The target is a nucleoside 2-deoxyribosyltransferase-like protein from Chaetomiaceae.

Target sequence: MVTTVRKPLPTPPKAQVIPAPGRAPTTGKLSVFLAGSITASSAGPDWRLPLIESLRGHQLTLFNPLREDWNASWREDMSFGPFREQVDWEQDMQERADVLVVYFGAMTDAPISLLELGLSARSPTKKIIVVCHNLYPKLGYVEIVSRRLGLDFFKVGNEKDLLWGVQERLLKLLRARLPRRAPPGQQSQQSA

Starting nanobody, numbered sequentially along its chain: QVQLQESGGGLVQAGGSLRLSCAASEHSSSIKAVGWFRQAPGKEREFVAAISLTLGLDYYADSVKGRFTISRDNAKRTQYLQMSSLKPEDTAVYYCAASRLAAITRDTEEWHYWGQGTQVTVSS

Structure prediction before any mutation:
């Protein structure tokens, strides 16, 4: 009955996590930039943290723009080096990544995330996953444009569904990058 | 090596309830997720429910939301699937599964340990 049950997979190497402004060479089989709204609050950490924790056993490179040393008093203009470094890093890593994930959270405008989506949306080599909270103010516009451009779009009502929707999509893309397993018995017939 | 054993299957009338159990043969700290799948005759094995032990979150297929509940008794190394409001379309062989990876997917390739299956038959 369960002769199709596959043997346990070997434990894969840990995911590589590259927080801003790190520029280490990528080591994962698929690289992913985690863009979008910041959800850290007194109720819990930003959505990226539990997502990254769930993916640590997979052969991914994860670019995380959220950084512990961010200073709310930073000037956000061209003359301030640390801010310029952050923006340059975000643009460079979004270009390097195989996949862009953009999350639009509840009750926020997220103008920089909208800009980032626009800059990537027409790239023929970029896989883009767009996730909107049901209460995102510009949900309708983002949904229409995403579907028009053939982007992978979905809506969520909570963080659990955000995590699950992103996890499933990323792991499906990663599986496509891994070598296919030979059917049982086929490789042994061709062994040298 | 972890071995999984289901119990609790059987025949039940539509609208009824049933609780499946799945016990692990030994404790393993490498198990990060536990779950249930089912396979009806002539169909592919499909996801039913899971718990990410790392995240403490549970997940359900849309077809069973609100009717099925997954739970875990860590002291007994046992997960349960409480099924209520059963329908004839719930008839299947139910398999428990476990994974060394915390992310929950419906892809059976990502699940490392499987039980033998237990039959659930829902009659009208």

All structures and binding effects described here are predicted by computer rather than measured in a laboratory.

Trial 1. What happens on changing the binder's alanine 102 to valine, aspartate 107 to serine and tyrosine 113 to phenylalanine? In the CDR3 loop, Ala102 rests against target Ser54, Asp107 forms a salt bridge with target Arg175, and Tyr113 has no lasting contact.

Prediction: The variant is expected to be a much weaker binder than its parent, the best design so far, which is kept. No reliable binding pose emerges. Valine may crowd Ser54, but its effect cannot be separated from the others.

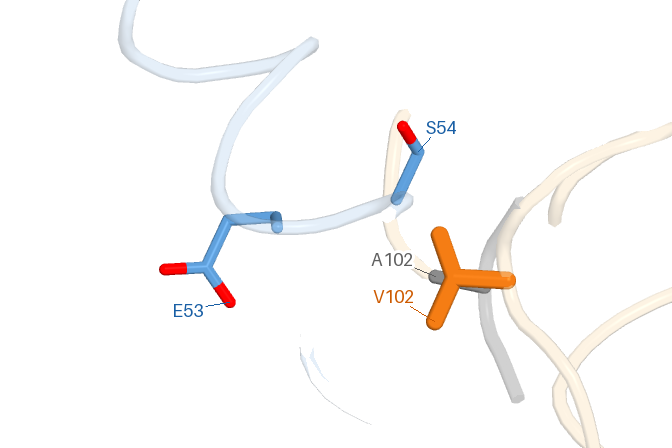
Alanine 102 to valine near target Glu53 and Ser54, with the old side chain gray, the new one orange and target residues blue. Each close-up shows one of several predicted models, with close polar atoms joined by dashes; the text follows the consensus of the predictions, so the two can differ.

Trial 2. What about leucine 101 to tyrosine, alanine 103 to methionine and arginine 106 to asparagine, all in CDR3? Leu101 touches target Pro12, Gly57 and His58. Ala103 lies against target Ser54 and Gln167, hydrogen bonding to Ser54 backbone to backbone. Arg106 contacts target Trp164 and Glu168, with a salt bridge and backbone hydrogen bond to the latter.

Prediction: The predicted effect is strongly negative, and the parent stays. The variant cannot be placed confidently. Added bulk and the lost positive charge are both plausible causes.

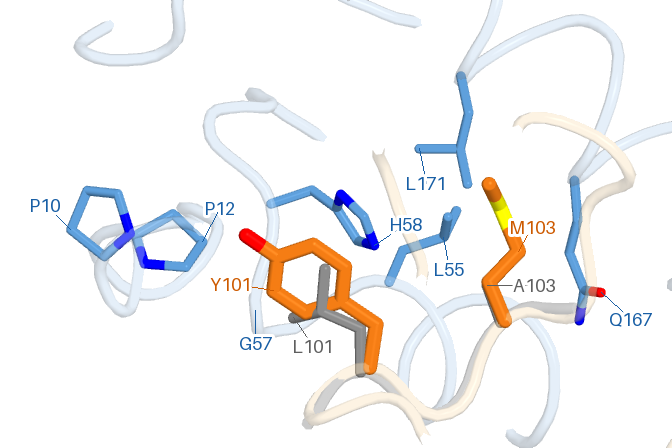
Alanine 103 to methionine and leucine 101 to tyrosine, overlaid on the parent's pose near target Pro12, Gly57, His58 and Gln167.

Trial 3. How does aspartate 58 to glutamate fare? This CDR2 residue makes a salt bridge and a backbone hydrogen bond with target Lys160.

Prediction: A weaker binder is expected, so Asp58 remains. The new pose is uncertain. Glutamate keeps the charge but is longer, suggesting that the acid's reach matters here.

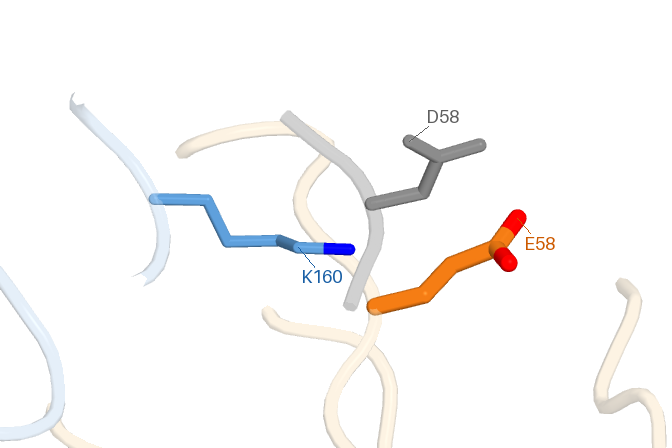
Aspartate 58 to glutamate beside target Lys160.

Trial 4. What follows from leucine 57 to valine? Leu57, also in CDR2, leans against target Lys160.

Prediction: This substitution has a large negative predicted effect and is dropped. No dependable pose is found. The shorter, beta-branched valine may be unable to reach the hydrocarbon part of the lysine side chain.

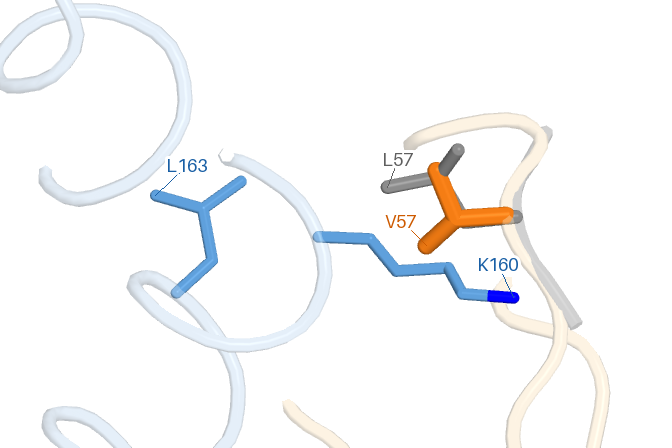
Leucine 57 to valine, overlaid on the parent's pose near target Lys160 and Leu163.

Trial 5. What if leucine 57 to valine comes with arginine 100 to asparagine and arginine 106 to asparagine? Leu57 touches target Lys160 and Arg106 engages target Trp164 and Glu168, while Arg100 in CDR3 has no stable partner.

Prediction: The combination is expected to be a much weaker binder, and the parent is retained. Its contacts cannot be assigned. Valine 57 was damaging alone and could suffice to explain this, so little is learned about the arginines.

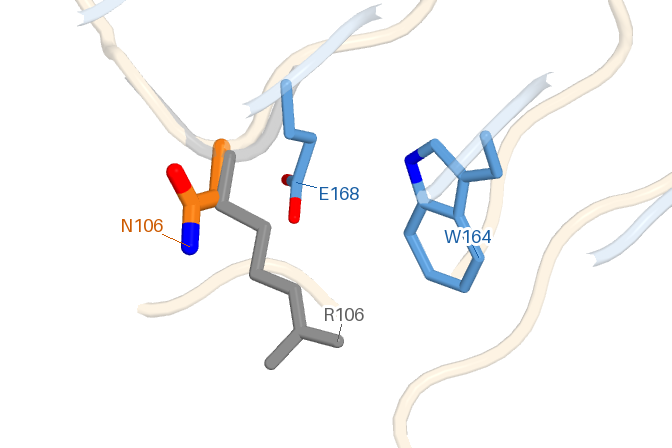
Arginine 106 to asparagine, overlaid on the parent's pose near target Trp164 and Glu168.

Trial 6. What does arginine 100 to leucine do? The arginine makes no consistent contact with the target.

Prediction: The predicted effect is positive, and Leu100 joins the parent. The pose shifts, with the leucine just grazing target Pro10. So light a contact hardly explains the gain; removing the charge may help CDR3 settle differently.

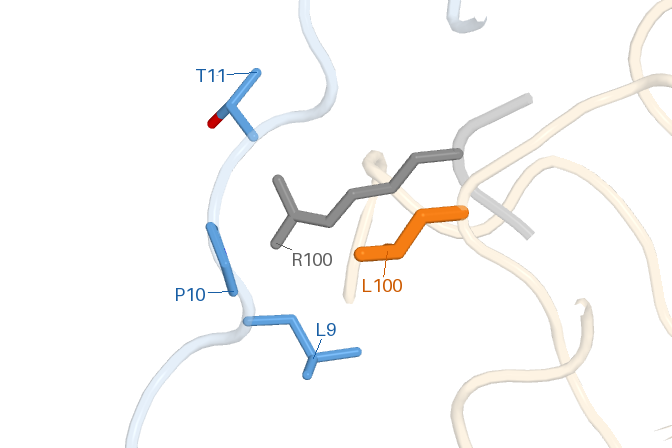
Arginine 100 to leucine near target Leu9, Pro10 and Thr11.

Trial 7. How does the design respond to glutamate 110 to glycine? Glu110 in CDR3 forms a salt bridge with target Arg175.

Prediction: It is expected to be a weaker binder, so Glu110 is kept. The binder repositions, and the glycine only brushes target Arg181. Losing the salt bridge is the likely cost, perhaps along with a looser loop.

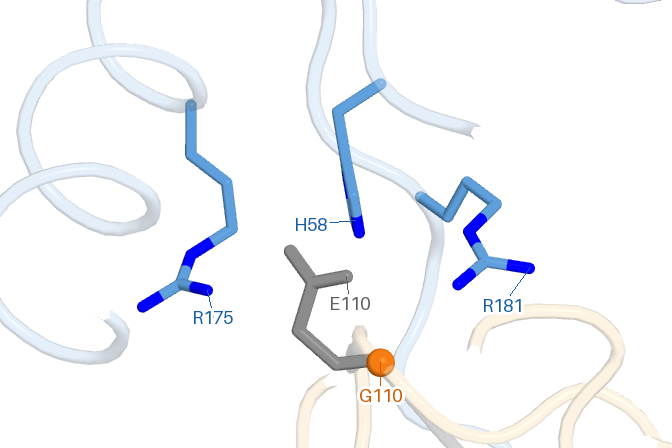
Glutamate 110 to glycine near target His58, Arg175 and Arg181.

Trial 8. What comes of histidine 112 to tyrosine? His112 in CDR3 lightly touches target Arg181.

Prediction: The predicted effect is negative, leaving the parent unchanged. Tyrosine finds no lasting target contact. Its larger ring may fit less well, though the small change in contacts is not a clear explanation.

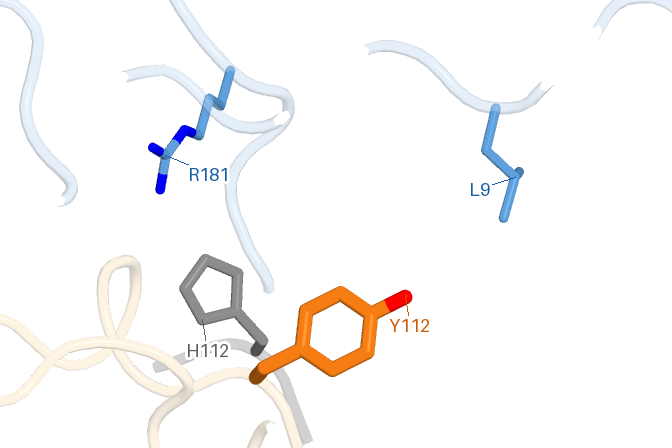
Histidine 112 to tyrosine near target Leu9 and Arg181.

Trial 9. What results from combining leucine 55 to arginine, tyrosine 59 to methionine and glutamate 110 to glutamine? In CDR2, Leu55 meets target Pro50 and Tyr59 lies against target Lys160 and Trp164. Glu110 pairs with target Arg175.

Prediction: A much weaker binder is expected, and none of these is kept. The pose is unresolved. Charging a nonpolar contact, removing an aromatic ring and neutralizing an acid could each contribute.

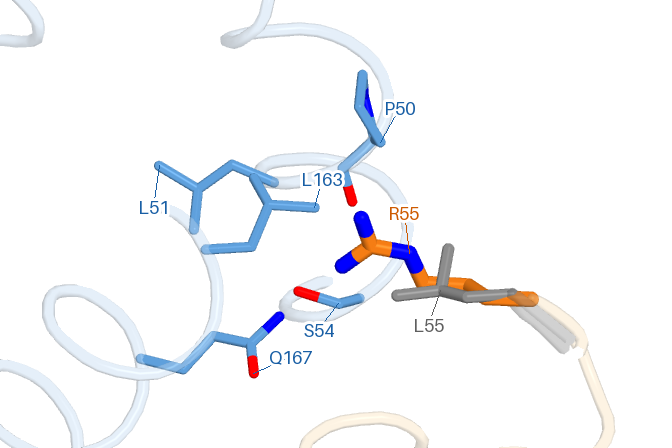
Leucine 55 to arginine, overlaid on the parent's pose near target Pro50, Leu51, Ser54 and Leu163.

Trial 10. What happens with serine 52 to asparagine? Ser52 in CDR2 has no regular partner on the target.

Prediction: The variant is expected to be a stronger binder and becomes the parent. Asn52 hydrogen bonds to target Ser54, probably because its amide reaches farther than serine's hydroxyl. As the pose shifts, binder Ile104 gains a backbone hydrogen bond to target Gln167, binder Ala102 loses its packing against target Ser54, and binder Glu109 loses a backbone hydrogen bond to target Arg181. The gains appear to outweigh the losses.

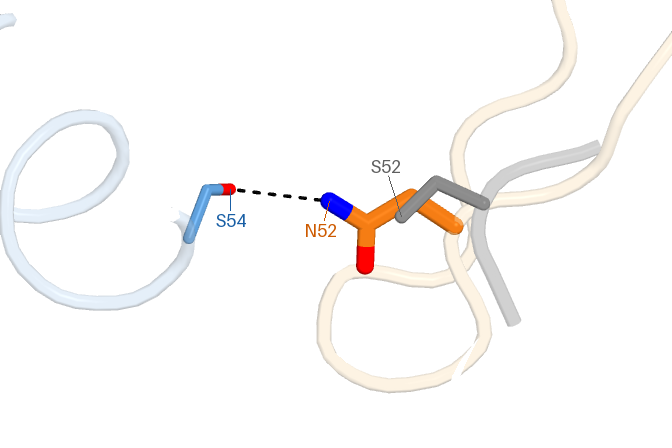
Serine 52 to asparagine beside target Ser54.

Trial 11. How do serine 30 to threonine, alanine 103 to glycine and aspartate 107 to serine fare together? Ser30 in CDR1 has no steady contact, and by now neither does Asp107. Ala103 still sits against target Ser54 and Gln167, bonded to the Ser54 backbone.

Prediction: Their predicted effect is strongly negative, so the parent stands. No trustworthy pose is obtained. Glycine may sacrifice packing and loosen the bonded backbone, but serine 107 also appeared in trial 1 and could share the blame.

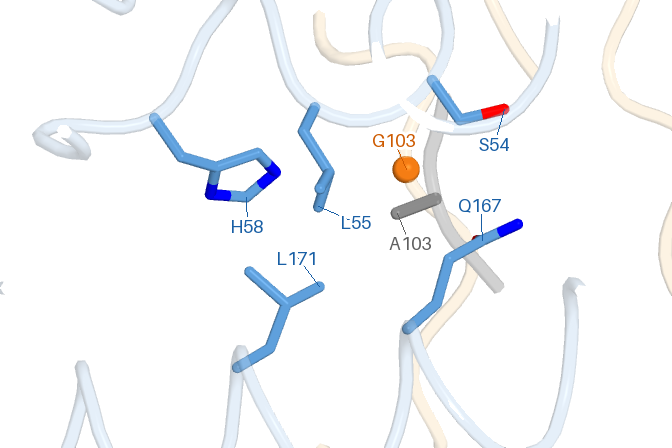
Alanine 103 to glycine near target Ser54, Gln167 and Leu171.

Trial 12. What does leucine 55 to glycine do? Leu55 rests on target Pro50.

Prediction: This is expected to be a much weaker binder and is set aside. Its placement is uncertain. Glycine has no side chain to cover the proline ring, and it may also make CDR2 more flexible.

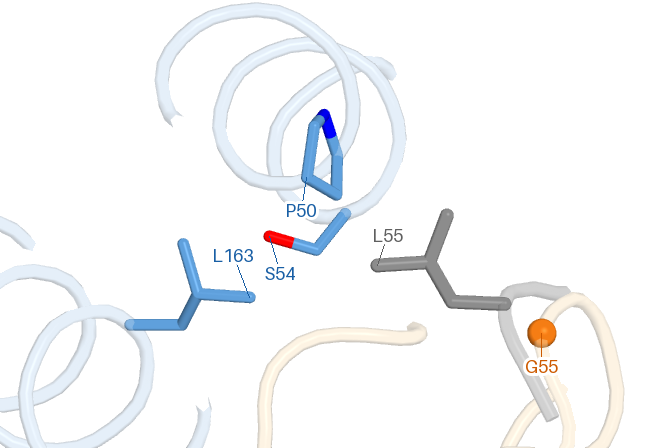
Leucine 55 to glycine near target Pro50, Ser54 and Leu163.

Trial 13. What about alanine 103 to threonine, threonine 105 to serine and arginine 106 to tyrosine in CDR3? Ala103 contacts target Ser54 and Gln167, and Thr105 skims target Trp164, Glu168 and Leu171. Arg106 lies on target Trp164 and pairs with Glu168.

Prediction: The predicted effect is large and negative, and the parent is kept. The new contacts cannot be read reliably. Crowding at position 103 or the lost salt bridge at 106 may be responsible, but no substitution is isolated.

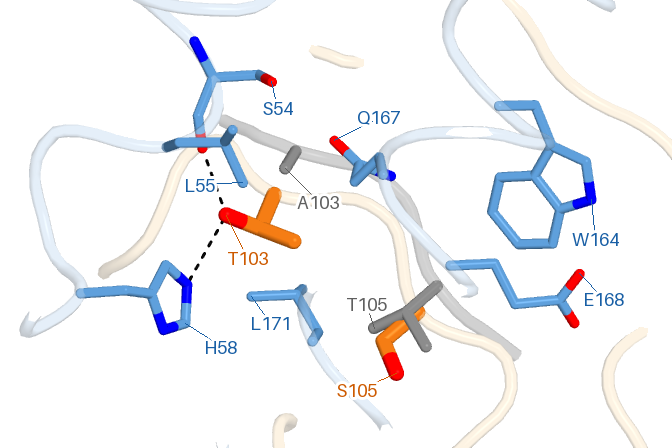
Alanine 103 to threonine and threonine 105 to serine near target Ser54, Trp164, Gln167, Glu168 and Leu171.

Trial 14. How does leucine 55 to histidine turn out? The leucine's partner is again target Pro50.

Prediction: A much weaker binder is expected, so Leu55 stays. No convincing pose emerges. With both glycine and the flat, more polar histidine disfavored, the site seems to need leucine's shape and nonpolar character rather than bulk alone.

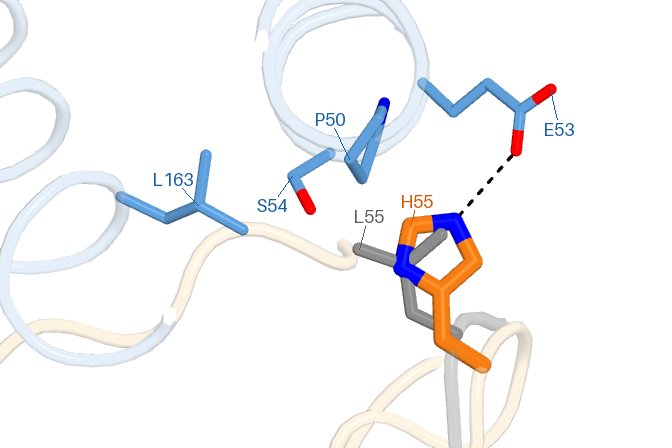
Leucine 55 to histidine near target Pro50, Glu53, Ser54 and Leu163.

Trial 15. What follows from arginine 106 to leucine alone? Arg106 presses against target Trp164 and Glu168, making a salt bridge and a backbone hydrogen bond with the glutamate.

Prediction: The substitution has a strongly negative predicted effect and is not carried forward. The binder has no well-defined position. Leucine offers nonpolar surface but lacks arginine's reach and charge, a likely deficit shared by the asparagine and tyrosine tried here in combinations.

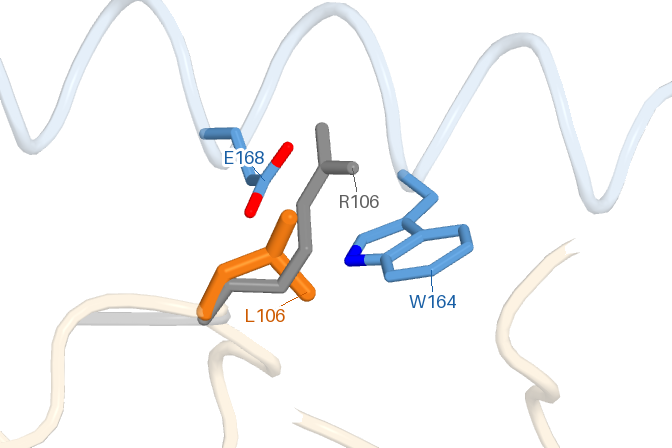
Arginine 106 to leucine, overlaid on the parent's pose near target Trp164 and Glu168.

Trial 16. What comes of serine 29 to aspartate, leucine 101 to glycine and histidine 112 to aspartate? Leu101 now touches target Gly57 and His58, while neither Ser29 in CDR1 nor His112 holds a steady contact.

Prediction: The predicted effect is positive, and all three enter the parent. In a shifted pose, Asp112 forms a salt bridge with target Arg181, Gly101 grazes target His58, and Asp29 has no lasting partner. Binder Ala102 regains target Ser54 and binder Ala103 reaches target Leu171, while binder Arg106 loses its packing against target Glu168 but keeps the salt bridge. The new charge pair and a reseated CDR3 are plausible reasons, though no single substitution can be credited.

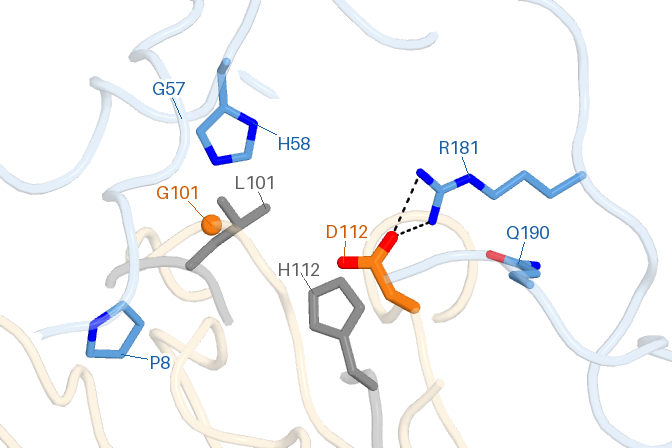
Leucine 101 to glycine and histidine 112 to aspartate near target Gly57, His58 and Arg181.

Trial 17. What happens with threonine 54 to valine? The binder's Thr54, in CDR2, makes only glancing contact with target Glu53.

Prediction: The predicted effect is about neutral, and the parent is retained. Valine has no steady target contact. The side chains are similar in shape, so the hydroxyl appears to contribute little.

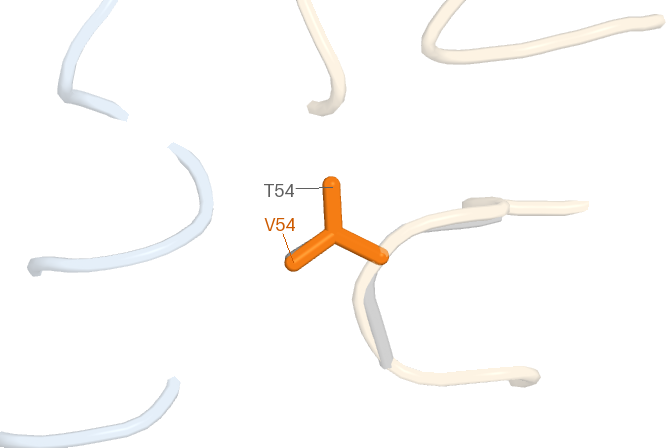
Threonine 54 to valine, with the parent overlaid on the new pose and no target residue near enough to draw.

The best design overall comes from trial 16. It carries serine 29 to aspartate, serine 52 to asparagine, arginine 100 to leucine, leucine 101 to glycine and histidine 112 to aspartate. Its interface is modelled with confidence, and it is expected to be a much stronger binder than the starting nanobody.

Final sequence: QVQLQESGGGLVQAGGSLRLSCAASEHSDSIKAVGWFRQAPGKEREFVAAINLTLGLDYYADSVKGRFTISRDNAKRTQYLQMSSLKPEDTAVYYCAASLGAAITRDTEEWDYWGQGTQVTVSS

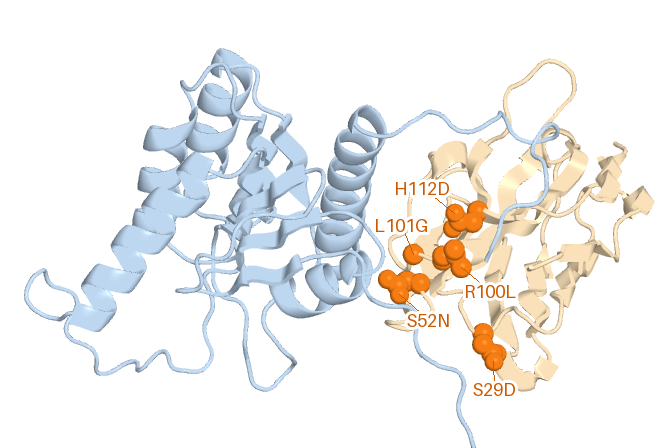
The whole final complex, with the target pale blue, the binder pale orange and side chains that differ from the start as orange spheres.

The predictions favor a binder that holds the target's helices mainly through CDR2 and CDR3. In CDR2, they favor leucines at 55 and 57 against target Pro50 and Lys160, a short acid at 58 for that same lysine, and asparagine at 52 to hydrogen bond with target Ser54. Target Trp164 is covered by binder Phe47, Tyr59, Ile104 and Arg106. Of these only Arg106 was changed alone, and its long, positive side chain, which also pairs with target Glu168, appears important.

Elsewhere in CDR3, the predictions favor leucine over arginine at 100, and acids facing the target's arginines: binder Glu109 with Arg175 and Arg180, Glu110 with Arg175, and Asp112 with Arg181. Among these acids, only Glu110 was tested by itself. Alanine seems to suit position 103, beside the target's Ser54 backbone, and 101 can do without a side chain, though both lessons come from combined substitutions. The changes to avoid are removing or adding polarity to the side chain at 55, shortening 57, lengthening 58, and taking the charge from 106 or 110.